# Mutating a nanobody against a Burkholderiales DUF2158 domain-containing protein

Target, the DUF2158 domain-containing protein: MSQSARITGPVVYREGDGPNITIPEGPIEFQESEFDVTLSWSEGDTRGVTAIPLSDFHRYLAARAIQVEGQPS

Starting nanobody, numbered sequentially along its chain: QVQLQESGGGLVQAGGSLRLSCAVSGSTIIPLGVGWYRQAPGKQREFVASIDSDGFTTYRDSVKGRFTISRDNAKNTVYLQMNSLKPEDTAVYYCNALWLIPSSSVNVNSYWGQGTQVTVSS

Backbone model:
């Protein structure tokens, strides 16, 4: 089951050996697994999807680059 | 009950320094992160700096090189050393601490302090 959040600061990911790509600010969905968090978002007519380590997700929460919806800000 | 208490604000001339403290009481659990925010009159509250439980720091671009966030776990206190202060740094500064909710690895609670005024005169 996915949950809603917002990107409110710099969050990046890589596709394979490629460069870091910044996730646009705005709404995202996320789904936790044991070691990773899968993030998904809309970019115009397409969707972005990536998985980041849970530790990276926590770091983004602490930096308020990701804010989970329905929680005090 | 968790409480956050800011201190160290005051009036200082441009180019001066202040050190803010955020003391956290009412919990023995180390927060996932502690951040400083500021709000000037008529403006939205904005992020200034944060430090996570591993000690990783993040800064707003406009304060990088001038402000340093640090943590003393023994005192459960986070500091913001503010150097080379400018009139545009004038604001009420708030600390905010973030914890994972028990039994969750993604959901969080946060708590805010009451704020401390920083005024930088030219």
């Amino acid at each position: 089951m996915s949950q809603s959040a917002r990107i409110t600061g710099p969050v990046v990911y890589r596709e394979g050996d490629g460069p870091n790509i910044t996730i646009p600010e705005g709404p995202i969905e996320f789904q936790e697994s044991e070691f990773d968090v899968t993030l998904s978002w809309s970019e115009g007519d397409t969707r972005g999807v990536t998985a980041i380590p849970l530790s990276d997700f926590h770091r983004y929460l602490a930096a308020r680059a990701i804010q989970v919806e329905g929680q005090p800000s | 009950q968790v409480q956050l208490q800011e201190s160290g604000g005051g009036l200082v001339q441009a180019g001066g320094s202040l050190r803010l403290s955020c003391a956290v009481s009412g919990s023995t659990i180390i927060p996932l992160g502690v951040g400083w925010y500021r709000q000037a009159p008529g403006k939205q509250r904005e992020f200034v700096a944060s430090i996570d439980s591993d000690g990783f720091t993040t800064y707003r671009d406009s304060v990088k090189g001038r402000f340093t966030i640090s943590r003393d776990n023994a005192k459960n206190t986070v500091y913001l050393q503010m150097n080379s202060l400018k009139p545009e740094d004038t604001a009420v500064y708030y600390c905010n601490a973030l914890w994972l909710i028990p039994s969750s690895s993604v959901n969080v609670n946060s708590y805010w302090g009451q704020g401390t005024q920083v005024t930088v005169s030219s």

Every structure and binding outcome here comes from prediction, and none from measurement.

## Round 1

Q: The starting nanobody is the first reference. Its Leu32 rests on target His58 and Leu61, Phe56 on target Arg59, and Leu98 on target Leu61 and Arg64. What follows from Leu32 to Val, Phe56 to Tyr and Leu98 to Phe?

A: Predicted affinity is far lower. No reliable pose emerges, so the new contacts are unknown. Reshaping these side chains may spoil their fit against the target's helix, but no single mutation can be blamed.

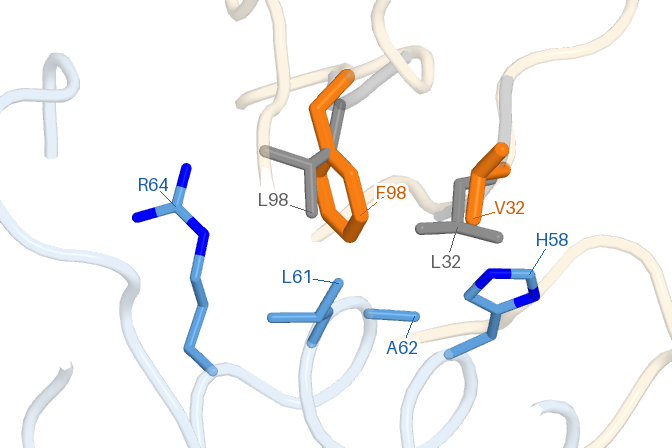
Leu98 to Phe and Leu32 to Val are overlaid on the reference pose near target His58, Leu61 and Arg64, with old side chains gray, new ones orange and target residues blue. Each close-up shows one of several predicted models, with close polar atoms joined by dashes; the text counts only contacts that most of the models share.

## Round 2

Q: Nanobody Pro102 has no lasting contact, while Asn107 and the backbone of Val108 hydrogen-bond to target Gln71. How do Pro102 to Ser, Asn107 to Glu and Val108 to Leu fare?

A: The variant is inferior by the score. Its placement is too uncertain for contacts to explain why.

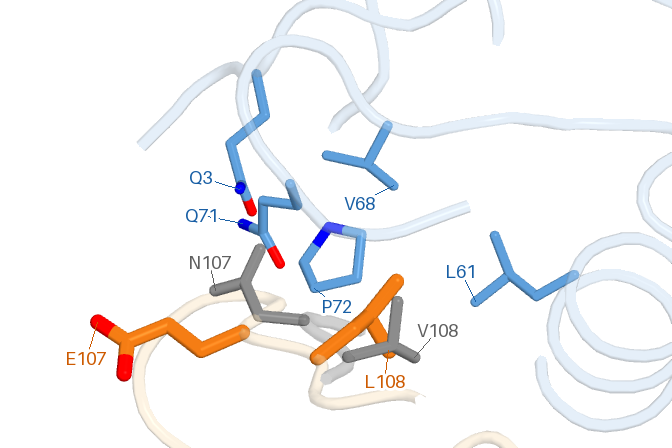
Val108 to Leu and Asn107 to Glu appear with target Gln3, Val68 and Gln71.

## Round 3

Q: Nanobody Ser50 grazes target Ala62 and Ala63, Asn107 bonds to target Gln71, and Ser110 skims target Arg64, Pro72 and Ser73. What about Ser50 to Lys, Asn107 to Ser and Ser110 to Trp?

A: This design is predicted to bind much more weakly. It has no dependable pose, though Lys and Trp could plausibly crowd spaces that held small serines.

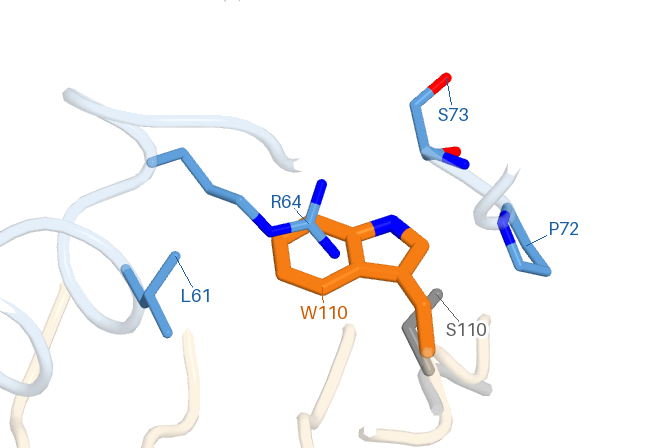
Ser110 to Trp is overlaid on the reference pose beside target Arg64, Pro72 and Ser73.

## Round 4

Q: Nanobody Leu98 lies against target Leu61 and Arg64, Leu100 against target His58, and Ser110 just reaches the target's loop. What comes of Leu98 to Lys, Leu100 to His and Ser110 to Val?

A: By the score, the result is far inferior. The complex cannot be modelled with confidence. Putting charged or polar groups where leucines packed is a possible cause.

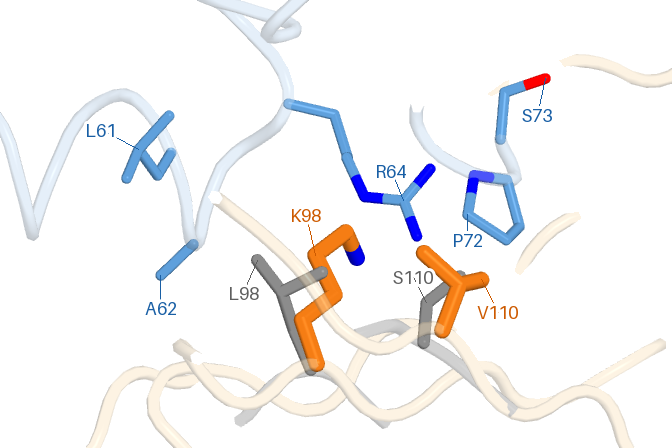
Ser110 to Val and Leu98 to Lys are laid onto the reference pose near target Leu61, Arg64 and Pro72.

## Round 5

Q: Nanobody Ser50 only brushes target Ala62 and Ala63, as Ser110 does target Arg64, Pro72 and Ser73. What do Ser50 to Ile and Ser110 to Glu do?

A: Predicted affinity is lower. Ile50 packs against target Ala62, and Glu110 forms a salt bridge with target Arg64. However, nanobody Thr58 leaves target Ala63, and nanobody Trp112 loses its hydrogen bond to the backbone of target Ser73. The larger side chains may gain their contacts at the expense of the surrounding fit.

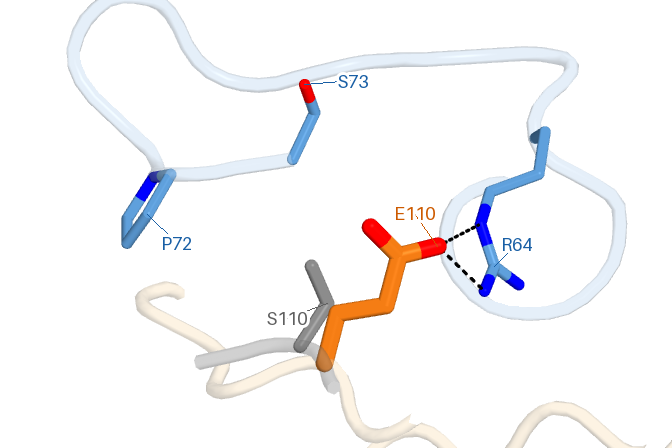
Ser110 to Glu is shown with target Arg64, Pro72 and Ser73.

## Round 6

Q: Nanobody Ser105 touches target Leu54 and hydrogen-bonds to target Glu32 and, through the backbone, His58. Its neighbor Val106 sits on target Phe30, Glu32 and Phe57. How do Ser105 to Arg and Val106 to Pro compare?

A: The variant is predicted to bind more weakly. Arg105 lies against target Glu32 and makes a backbone hydrogen bond to target Gln3, but the serine's bonds and Leu54 contact are gone. Pro106 retains target Phe30 and Phe57. Losing this CDR3 loop's hold on target Leu54 and His58 may be the cost.

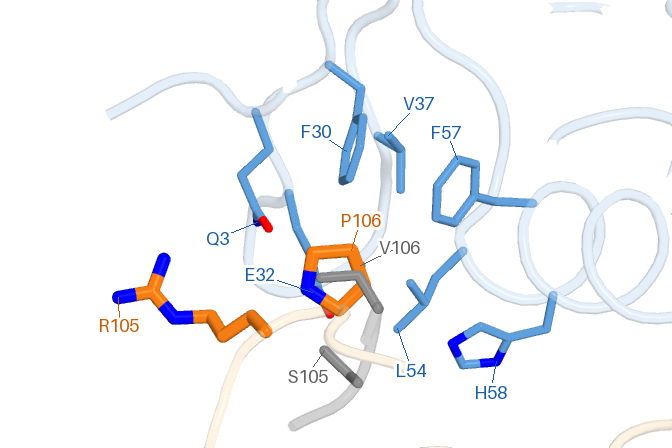
Val106 to Pro and Ser105 to Arg appear among target Gln3, Phe30, Glu32, Phe57 and His58.

## Round 7

Q: Nanobody Thr58 contacts target Ala63, Ser105 engages target Glu32, Leu54 and His58, and Asn107 bonds to target Gln71. What follows from Thr58 to Phe, Ser105 to Asn and Asn107 to Tyr?

A: Predicted affinity is higher, and this design becomes the reference. Tyr107 hydrogen-bonds to target Gln3 and spreads over target Val68, Gly70, Gln71 and Pro72. Asn105 keeps the contacts with target Leu54 and His58, while Phe58 meets target Pro10 in this model. The broad tyrosine ring plausibly helps by covering more of the target, although its effect is not isolated.

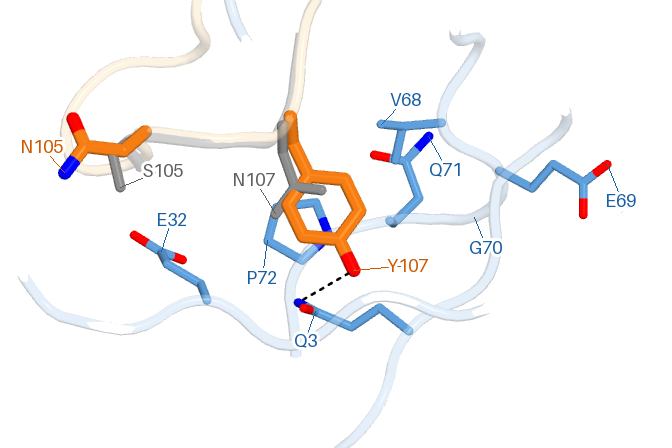
Asn107 to Tyr and Ser105 to Asn are shown with target Gln3, Glu32, Val68, Gln71 and Pro72.

## Round 8

Q: Nanobody Asp52 now only grazes target Arg59 and Ala62, Leu98 rests on target Arg64, and Ser103 has no stable partner. What about Asp52 to Gly, Leu98 to Met and Ser103 to Gly?

A: The design is superior by the score, so all three mutations carry forward. Met98 reaches target Leu61, Ala62 and Arg64, while the glycines contribute little or no contact. Nanobody Ser110 gains a hydrogen bond to target Arg64, and nanobody Asp54 settles against target Arg59. Flexible, unbranched methionine may follow the helix end better than leucine, though the glycines could also matter.

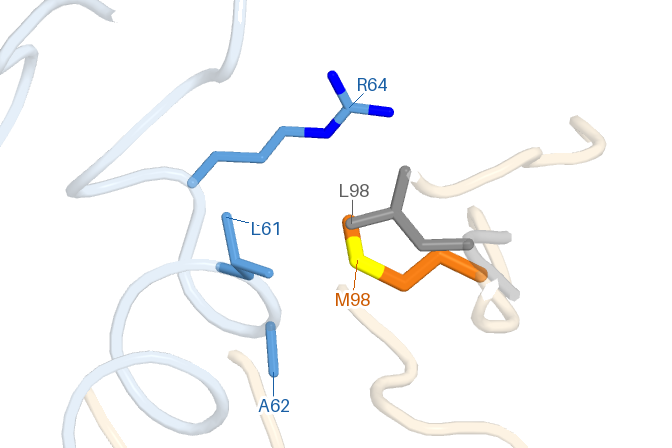
Leu98 to Met appears beside target Leu61, Ala62 and Arg64.

## Round 9

Q: Nanobody Gly33 skims target Ala62, and Tyr107 bonds to target Gln3 while covering target Val68, Gln71 and Pro72. What do Gly33 to Ser and Tyr107 to Asp do?

A: They leave predicted affinity far lower, with no trustworthy pose. A short, charged aspartate is probably a poor substitute for the ring on this partly nonpolar patch, and Ser33 may add crowding.

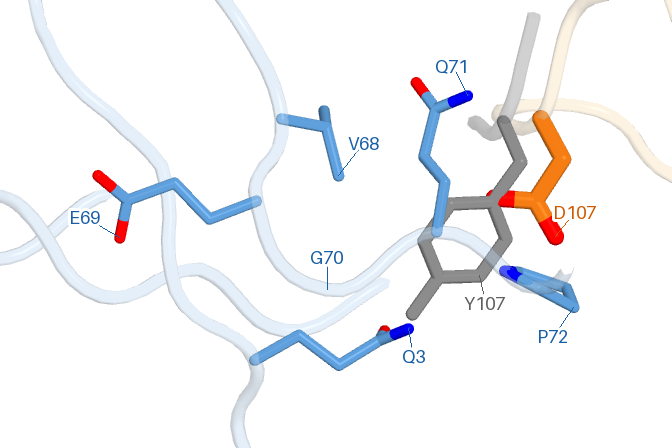
Tyr107 to Asp is overlaid on the reference pose near target Val68, Gln71 and Pro72.

## Round 10

Q: Nanobody Gly33 lightly touches target Ala62, Asp54 forms a salt bridge with target Arg59, and Ile101 brushes target Gln71 and Pro72. How do Gly33 to Val, Asp54 to Glu and Ile101 to Tyr fare?

A: The variant is far inferior by the score and cannot be placed reliably. Each mutation adds bulk, so crowding is plausible, perhaps where glycine approached the target's helix.

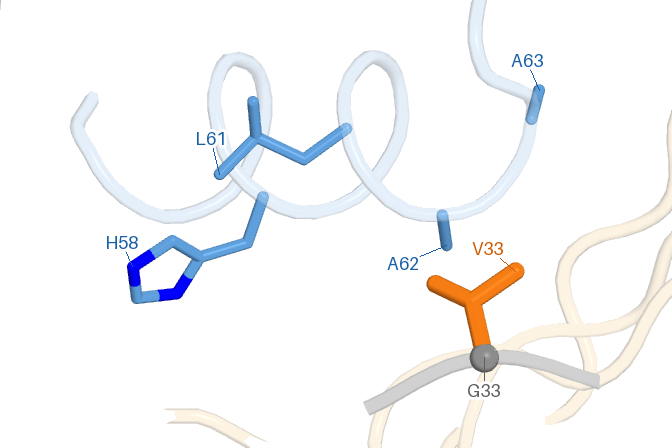
Gly33 to Val is laid onto the reference pose beside target Leu61, Ala62 and Ala63.

## Round 11

Q: Nanobody Leu32 contacts target His58 and Leu61, Phe56 lies on target Arg59, and Ser110 bonds to target Arg64. What comes of Leu32 to Arg, Phe56 to Ile and Ser110 to Thr?

A: Much weaker binding is predicted. Arg32 hydrogen-bonds to target His58 and the backbone of target Ser55, but brings its positive charge close to target Arg59. Ile56 still touches that arginine, while nanobody Tyr37, Met98 and Thr110 lose interactions with target Arg64. Repulsion and a looser hold on Arg64 likely outweigh the new bonds.

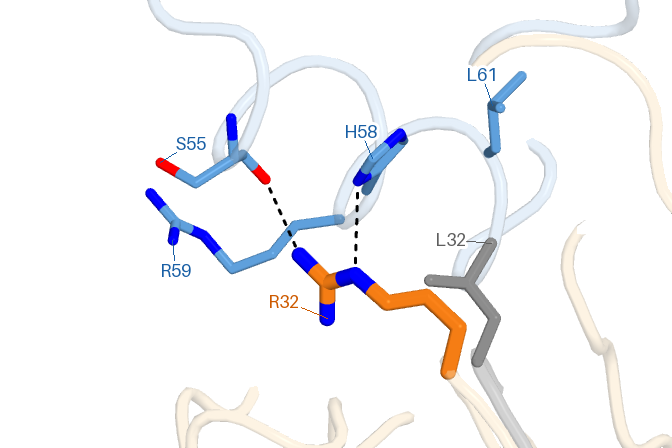
Leu32 to Arg is shown with target Ser55, His58, Arg59 and Leu61.

## Round 12

Q: Nanobody Gly52 scarcely reaches target Ala62, and Tyr107 engages target Gln3, Val68, Gln71 and Pro72. What about Gly52 to Tyr and Tyr107 to His?

A: Predicted affinity is lower. Tyr52 packs against target Arg59, Ala62 and Ala63, but His107 retains only target Val68 and Pro72. Nanobody Leu32 loses target Leu61, nanobody Tyr37 loses target Arg64, and nanobody Asp54 nears the like-charged target Asp56. The added ring may displace its neighbors, while the smaller histidine covers less surface.

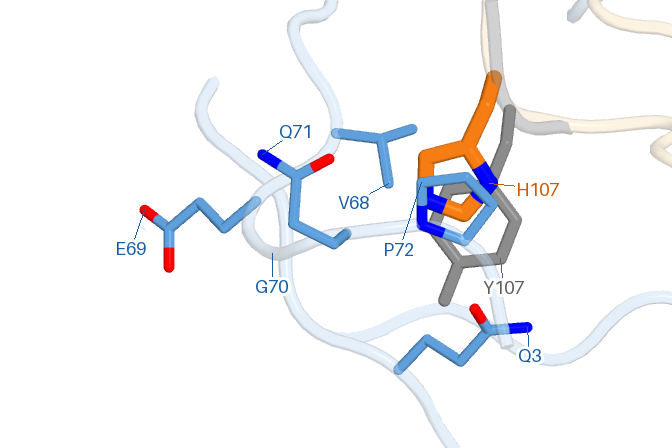
Tyr107 to His appears with target Gln3, Val68, Gln71 and Pro72.

## Round 13

Q: Nanobody Phe56 rests on target Arg59, Phe58 now on target Arg59, Tyr60 and Ala63, and Val106 on target Phe30, Glu32 and Phe57. How do Phe56 to Glu, Phe58 to Trp and Val106 to Ala compare?

A: The designs are about level by the score, and the reference stays. Glu56 takes over the salt bridge to target Arg59 from nanobody Asp54, Trp58 contacts target Ala62 and Ala63, and Ala106 keeps valine's partners. Gains and losses appear to cancel.

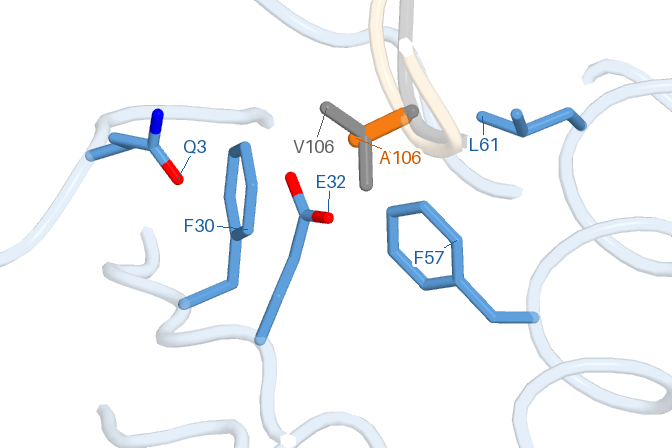
Val106 to Ala is shown beside target Phe30, Glu32 and Phe57.

## Round 14

Q: Nanobody Phe58 covers target Arg59, Tyr60 and Ala63, and Tyr107 meets target Gln3, Val68, Gln71 and Pro72. What follows from Phe58 to Ser and Tyr107 to Asp?

A: The design is predicted to bind far more weakly, and no convincing pose is found. Loss of aromatic packing is the likely reason. Both variants carrying Asp107 fare badly, although each includes another mutation.

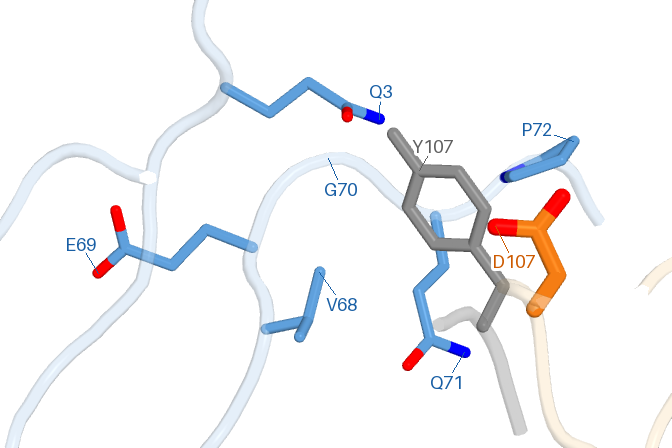
Tyr107 to Asp is laid onto the reference pose near target Gln3, Val68, Gln71 and Pro72.

## Round 15

Q: Nanobody Ser50 grazes target Ala62 and Ala63, and Ile101 skims target Gln71 and Pro72. What do Ser50 to Ala and Ile101 to Val do?

A: This variant is predicted to bind more tightly and becomes the reference. Ala50 nestles against target Ala63, while Val101 only brushes target Gln71. A small nonpolar group may suit position 50, consistent with the poorer variants carrying Lys or Ile there, but Val101 could share the credit.

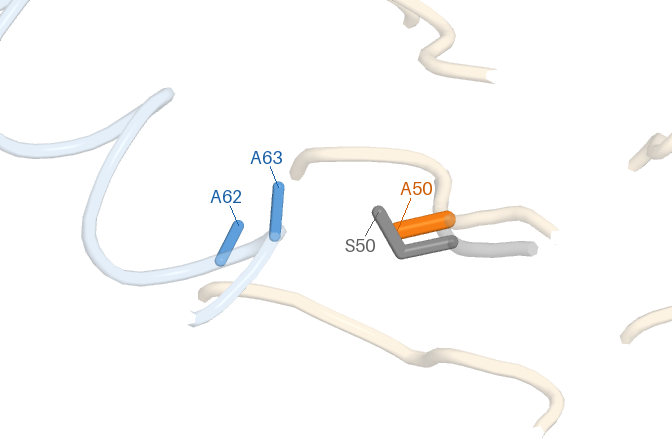
Ser50 to Ala appears with target Ala62 and Ala63.

## Round 16

Q: Nanobody Phe58 sits on target Arg59, Tyr60 and Ala63, Met98 on target Leu61 and Ala62, and Tyr107 on target Val68, Gln71 and Pro72. How do Phe58 to Tyr, Met98 to Asp and Tyr107 to His fare?

A: Predicted affinity is far lower. The nanobody shifts, bringing Tyr58 to target Leu61, Asp98 to target Arg59 and His107 just within reach of target Asn20. A charge facing the nonpolar helix end, together with a smaller ring at 107, may undermine the earlier pose.

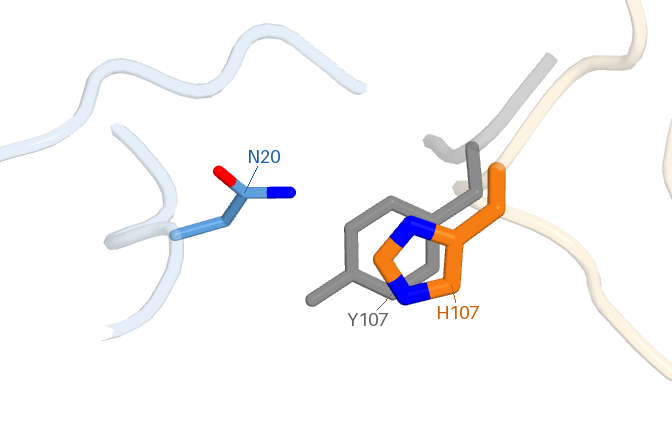
Tyr107 to His is shown near target Asn20, with the reference nanobody laid onto the new pose.

## What the target wants

The best design comes from round 15 and is far superior to the start by the score. It carries Ser50 to Ala, Asp52 to Gly, Thr58 to Phe, Leu98 to Met, Ile101 to Val, Ser103 to Gly, Ser105 to Asn and Asn107 to Tyr.

Final nanobody: QVQLQESGGGLVQAGGSLRLSCAVSGSTIIPLGVGWYRQAPGKQREFVAAIGSDGFTFYRDSVKGRFTISRDNAKNTVYLQMNSLKPEDTAVYYCNAMWLVPGSNVYVNSYWGQGTQVTVSS

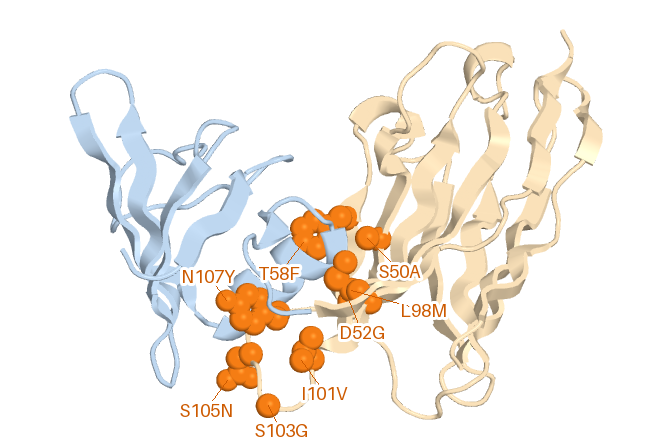
The final complex shows the target in pale blue and the nanobody in pale orange, with side chains that differ from the start as orange spheres.

The predictions favor nonpolar cover for the target's helix from His58 to Ala63. The nanobody supplies this with aliphatic Leu32, Met98 and Leu100, an aromatic ring at 58, and small residues at 33, 50 and 52. Target Arg59 pairs with an acid at nanobody position 54 or 56, and target Arg64 with hydrogen-bonding side chains at 96 and 110.

Along CDR3, the predictions favor a backbone bond from position 105 to target His58, Val or Ala at 106 against target Phe30 and Phe57, and Tyr107 across target Val68, Gln71 and Pro72.

They disfavor charge at nanobody positions 32, 98 and 107, bulk at 33, 50 and 52, and replacing Ser110. Because mutations always come in groups here, each preference for a single position remains an inference.